# A nanobody against the ribosomal silencing factor RsfS

The surface this nanobody covers on RsfS from Desulfomonile tiedjei spans strands, helices and loops, and mixes aromatic and aliphatic side chains with acidic ones. All structures and binding effects here are computed, not measured, and may be mistaken.

Target: MAPEKTSKEKAEVFLRSALFKKAVDPVLIRLEKLTSLTDYFLIVSAGSGKQVKAIAEAIMQEAHDLGIPRLSAEGVQQGSWALLDYGDVIVHVFQKAVREFYDLEGLWAEAPREEFSRDLKEEIEAGANSPEEEDDWD

Starting nanobody: QVQLVETGGGLVQPGGSLKLSCAASGSISGLLAMGWYRQAPGKQRELVATMRSDGLIYSEDSVKGRFTISRDNAKNTVYLQMNSLKPEDTAVYYCNAALVRPKVEFYWGQGTQVTVSS

Residues are numbered sequentially along each chain, not by an antibody scheme. Mutations are always in the binder, and each candidate is built from and compared with the best design so far.

## CDR1 and CDR2 at the target's Phe101 and Tyr102

Candidate 1 makes Ala33Gln in CDR1, where alanine rests against the target's Tyr102. How would you characterise the impact on the bound state?

Result: The predicted bound state is greatly destabilised, and no reliable pose emerges. Glutamine probably needs more room than the tyrosine ring leaves.

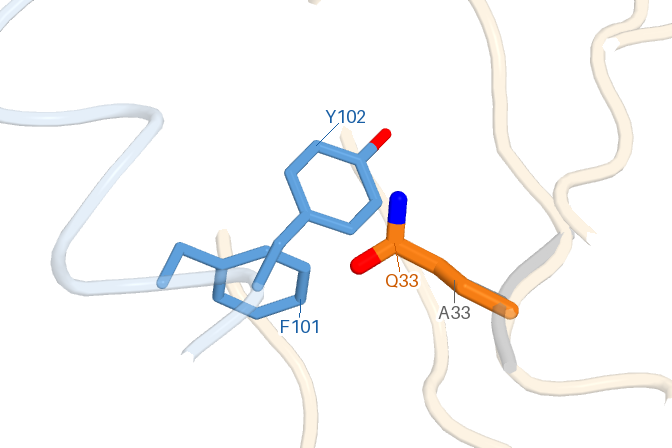
Ala33Gln overlaid on the earlier pose near Phe101 and Tyr102, with the old side chain gray, the new one orange and target residues blue. In every panel, a dashed line is a polar contact in that particular model; the description keeps to bonds found in a majority of the models.

Candidate 2 makes Arg52Trp in CDR2. The arginine lies against the target's Phe101 and hydrogen-bonds to its backbone. Does the mutation strengthen the binder's hold?

Result: No, predicted binding gets much weaker, with no settled pose. A rigid, neutral indole presumably cannot reproduce arginine's flexible reach and charged tip.

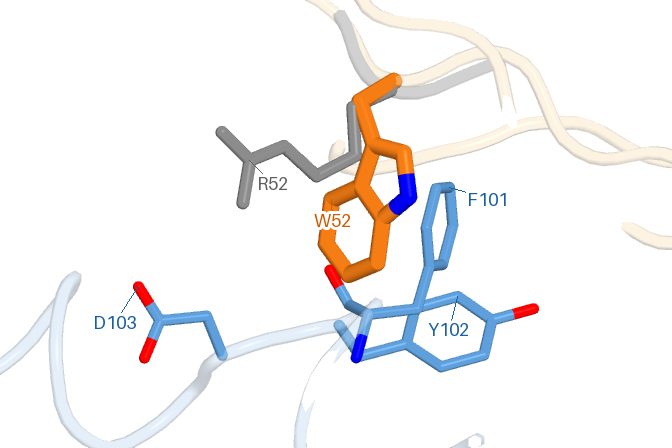
Arg52Trp overlaid on the earlier pose near the target's Phe101, Tyr102 and Asp103.

Candidate 3 combines Arg52Phe and Tyr58Val, replacing two CDR2 residues that contact the target's Phe101. How would you rate the pair?

Result: Very harmful to predicted binding; the binder cannot be placed with confidence. Phenylalanine has no hydrogen-bonding side chain and valine offers less surface than tyrosine, so either could be responsible.

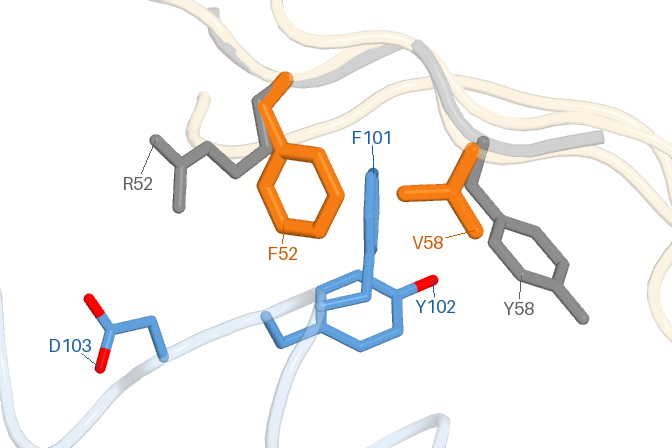
Arg52Phe and Tyr58Val overlaid on the earlier pose near the target's Phe101, Tyr102 and Asp103.

Candidate 4 pairs Arg52Gln with Ile57Val. Arg52 bonds to the backbone of the target's Phe101, while Ile57 only grazes that residue. True or false: these mutations would favor binding.

Result: False; they are predicted to disfavor it strongly, and the pose is uncertain. Glutamine can donate hydrogen bonds but is shorter than arginine and uncharged. That is the likelier cause, though Ile57Val is not tested separately.

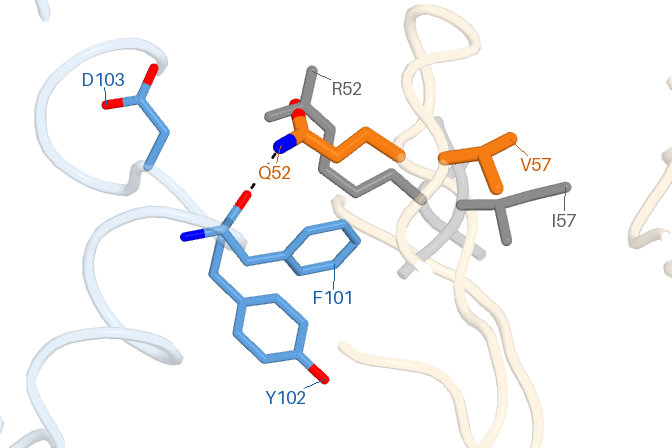
Arg52Gln and Ile57Val near the target's Phe101, Tyr102 and Asp103.

Candidate 5 makes Ala33Val, a nonpolar replacement for the alanine touching the target's Tyr102. What happens to the bound state?

Result: It is severely destabilised in the model, which finds no dependable pose. With both glutamine and valine faring poorly, size seems to matter here more than polarity.

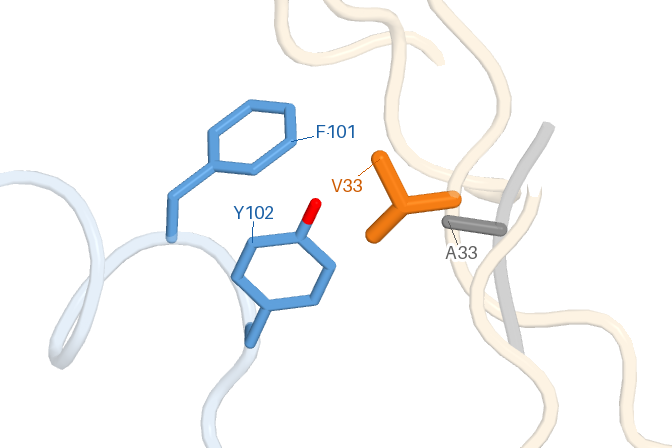
Ala33Val near the target's Phe101 and Tyr102.

## The aromatic contacts of CDR2 and CDR3

Candidate 6 makes Leu56Ser, Tyr58Arg, Pro102Arg and Phe106Arg. Leu56 and Tyr58 contact the target's Phe101. In CDR3, Pro102 meets the target's Thr35, Leu37 and Trp108, and Phe106 meets its Glu74 and Trp81. Does this set tighten the hold?

Result: No, binding is expected to be far weaker, and no clear pose remains. Polar or charged groups at four packing positions probably suit these largely nonpolar patches poorly, but no single mutation can be blamed.

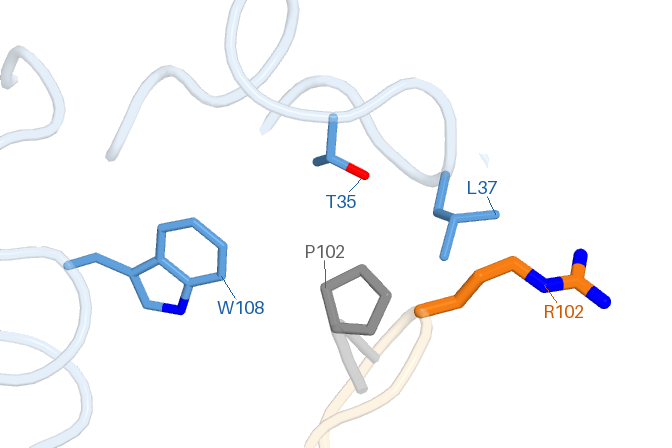
Pro102Arg overlaid on the earlier pose near the target's Thr35, Leu37 and Trp108.

Candidate 7 makes Phe106Tyr, adding a hydroxyl to the ring that lies against the target's Glu74 and Trp81. How would you rate it?

Result: Harmful to predicted binding, most likely. Tyrosine keeps both contacts. Elsewhere, the binder's Tyr37 reaches the target's Ser80, and its Lys103 hydrogen-bonds to the backbone of the target's Leu37. These contacts do not explain the decline; perhaps the added bulk or polarity is unwelcome.

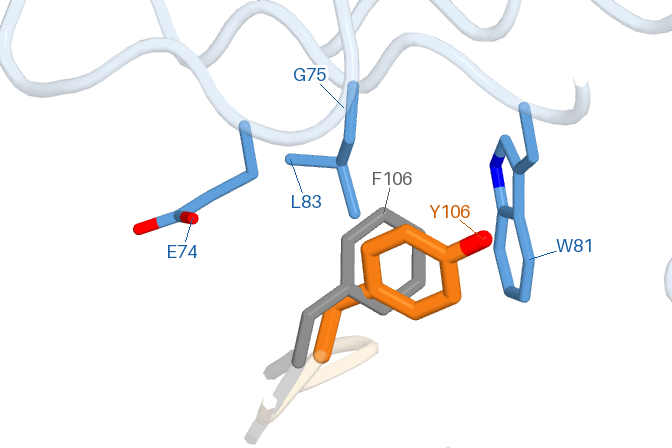
Phe106Tyr near the target's Glu74, Trp81 and Leu83.

Candidate 8 combines Arg52Trp and Tyr58Met, at two positions touching the target's Phe101. True or false: this pair would favor binding.

Result: False; modelled binding is much worse, without a trustworthy pose. Arg52Trp does this alone, so we learn little about methionine beyond its failure to compensate.

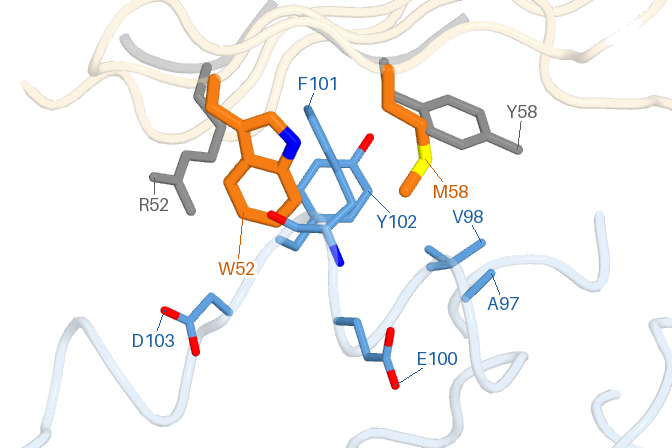
Arg52Trp and Tyr58Met overlaid on the earlier pose near the target's Val98, Phe101 and Tyr102.

## The three loops and the target's Leu37, Asp85 and Trp108

Candidate 9 makes Leu32Ile, Thr50Val, Val100Asn and Pro102Val. Leu32 contacts the target's Trp81 and Tyr102, and Thr50 its Phe101. Val100 just brushes the target's Leu104, Leu107 and Trp108, while Pro102 sits against its Thr35, Leu37 and Trp108. How does the bound state respond?

Result: It is predicted to be stabilised, and this becomes the best design so far. Ile32 keeps the target's Tyr102 and trades Trp81 for Leu107. Val50 and Val102 keep their predecessors' partners, and Asn100 makes no lasting contact. Branched nonpolar side chains may fit these patches more snugly, but the credit cannot be divided.

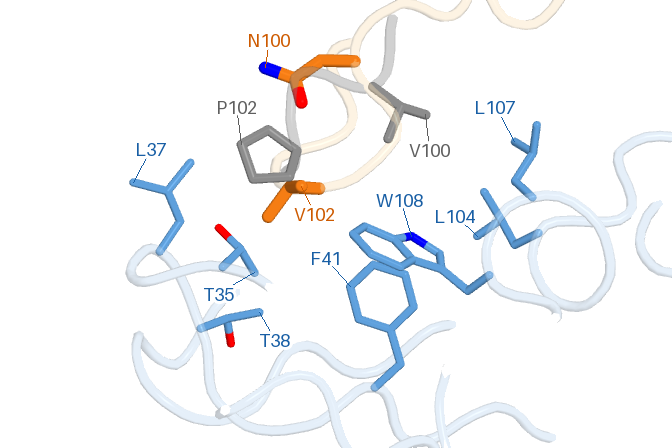
Pro102Val and Val100Asn near the target's Thr35, Leu37, Leu107 and Trp108.

Candidate 10 makes Lys103Arg in CDR3. The lysine forms a salt bridge with the target's Asp85 and touches its Leu37 and Ile90. Does arginine strengthen the hold?

Result: Yes, predicted binding strengthens, and the mutation is carried forward. Arg103 retains the salt bridge and the Ile90 contact, and hydrogen-bonds to the backbone at the target's Leu37 and Gly87. Its broad guanidinium group can engage several acceptors at once, which likely explains the gain.

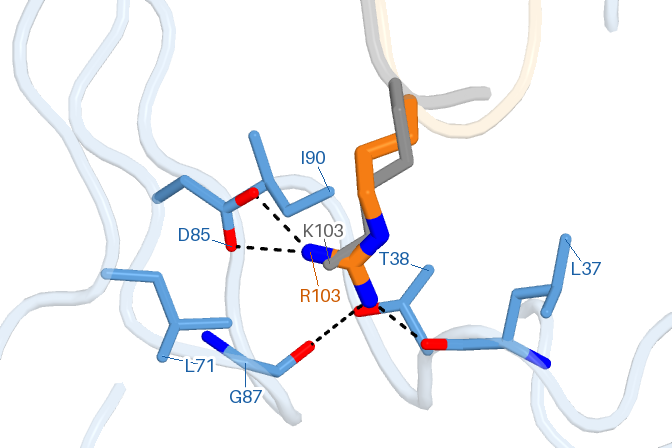
Lys103Arg near the target's Leu37, Asp85, Gly87 and Ile90.

Candidate 11 makes Ile32Leu, Val50Thr, Val102Pro and Arg103Lys, restoring four starting residues. On the target, Ile32 currently contacts Tyr102 and Leu107, Val50 contacts Phe101 and Tyr102, and Val102 contacts Leu37 and Trp108. Arg103 bonds to Asp85 and the nearby backbone. How would you rate the reversal?

Result: Very harmful in the prediction, which yields no convincing pose. Only Asn100 now differs from the start, suggesting that it does not account for the earlier gain by itself and that the other replacements matter as a group.

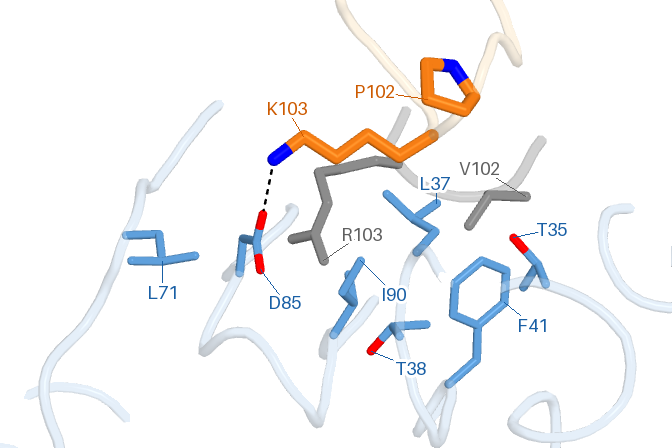
Arg103Lys and Val102Pro near the target's Thr35, Leu37, Asp85 and Ile90.

Candidate 12 pairs Leu56Val with Arg103Met. Leu56 touches the target's Phe101, and Arg103 engages its Asp85, Leu37, Gly87 and Ile90. True or false: the pair would favor binding.

Result: False; computed binding falls sharply and the pose becomes unreliable. Methionine is long but can supply neither the salt bridge nor arginine's hydrogen bonds. That is the probable cost, although the shorter Val56 may contribute.

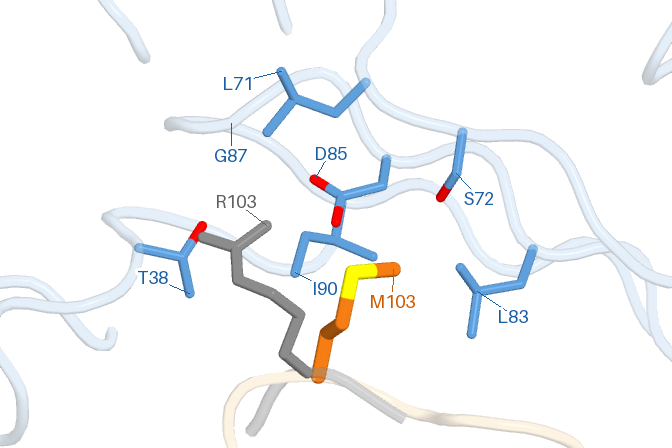
Arg103Met overlaid on the earlier pose near the target's Asp85, Gly87 and Ile90.

## The target's Phe101 to Glu110 stretch and Trp81 patch

Candidate 13 makes Arg52Trp on the current background, where arginine touches the target's Phe101 and Tyr102 and bonds to the Phe101 backbone. What is the impact on the bound state?

Result: It is again predicted to be greatly destabilised, with no credible pose. The gains elsewhere apparently do not make tryptophan tolerable here.

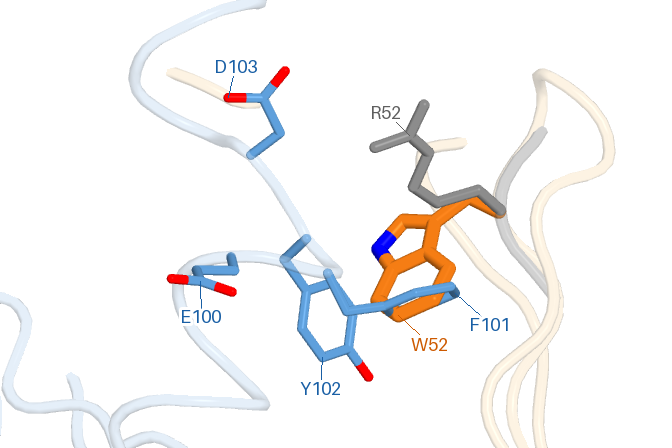
Arg52Trp overlaid on the earlier pose near the target's Phe101, Tyr102 and Asp103.

Candidate 14 combines Arg52Ser and Arg101Gln. Arg52 contacts the target's Phe101 and Tyr102. In CDR3, Arg101 lies against the target's Leu107 and Trp108, hydrogen-bonds with both through backbone atoms, and forms a salt bridge with its Glu110. Do these mutations strengthen binding?

Result: No, predicted binding is much weaker, though a pose survives. Ser52 touches only the target's Phe101, and Gln101 only its Leu107. The binder's Val102 gains the target's Thr38, while Arg103 loses Ile90. The missing hydrogen bonds and salt bridge probably dominate, but the two mutations cannot be separated.

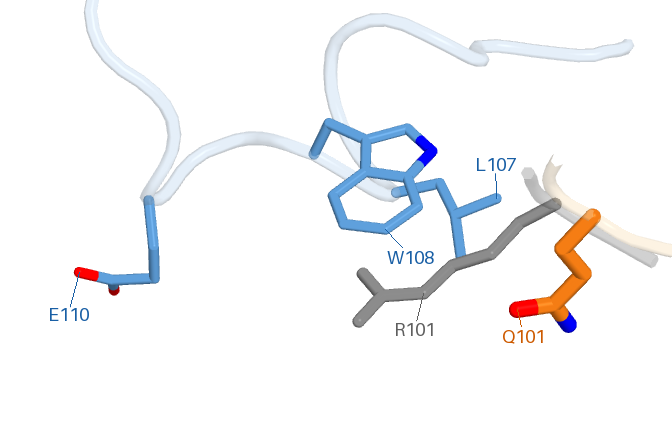
Arg101Gln near the target's Leu107, Trp108 and Glu110.

Candidate 15 makes Leu56Ile and Phe106Leu. Leu56 contacts the target's Phe101, and Phe106 its Glu74 and Trp81. How would you rate this pair?

Result: Beneficial to predicted binding, most likely, and both are kept. Ile56 has no stable target contact. Leu106 nestles against the target's Trp81 and Leu83, and its backbone hydrogen-bonds to Glu74. In the binder's framework, Tyr37 leaves the target's Gln78 for Ser80 and a hydrogen bond to Tyr102, while Gln44 reaches the target's Gly49. Arg52 loses its bond to the Phe101 backbone, so that bond appears dispensable. The smaller leucine may let the binder settle closer, though neither mutation is tested alone.

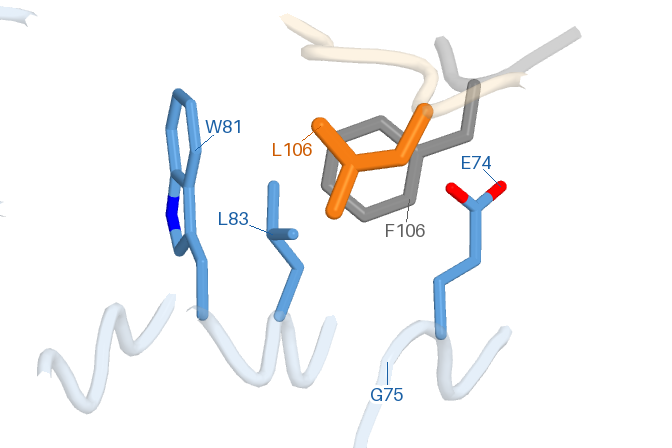
Phe106Leu near the target's Glu74, Trp81 and Leu83.

## What this target wants from a binder

Candidate 15 is the best overall, with a confidently modelled interface and far better predicted binding than the start. It carries Leu32Ile, Thr50Val, Leu56Ile, Val100Asn, Pro102Val, Lys103Arg and Phe106Leu.

Final nanobody: QVQLVETGGGLVQPGGSLKLSCAASGSISGLIAMGWYRQAPGKQRELVAVMRSDGIIYSEDSVKGRFTISRDNAKNTVYLQMNSLKPEDTAVYYCNAALNRVRVELYWGQGTQVTVSS

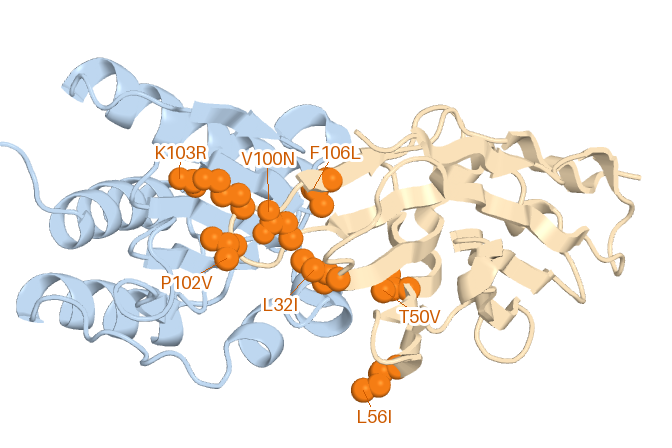
The whole final complex, with the target pale blue, the binder pale orange and side chains that differ from the start as orange spheres.

The predictions favor three binder arginines facing acidic target residues. Arg103 pairs with Asp85 and bonds to the nearby backbone, Arg101 pairs with Glu110, and Arg52 lies against Tyr102 and, in the final model, pairs with Asp103. Single mutations support arginine at 52 and 103; the case for 101 rests on its contacts and one paired change.

Between these anchors, the predictions favor compact nonpolar side chains. The binder's Val102 meets the target's Leu37 and Trp108, Val104 and Leu106 cover its Trp81 and Leu83, and Ile32 meets its Leu107. The binder's Ala33 and Val50 sit against the target's Tyr102, and Tyr58 against its Phe101. Several of these choices are supported only in combination.

The predictions argue against enlarging the binder's Ala33, removing its three anchoring arginines, placing tyrosine at 106, or filling several packing positions with polar or charged residues at once.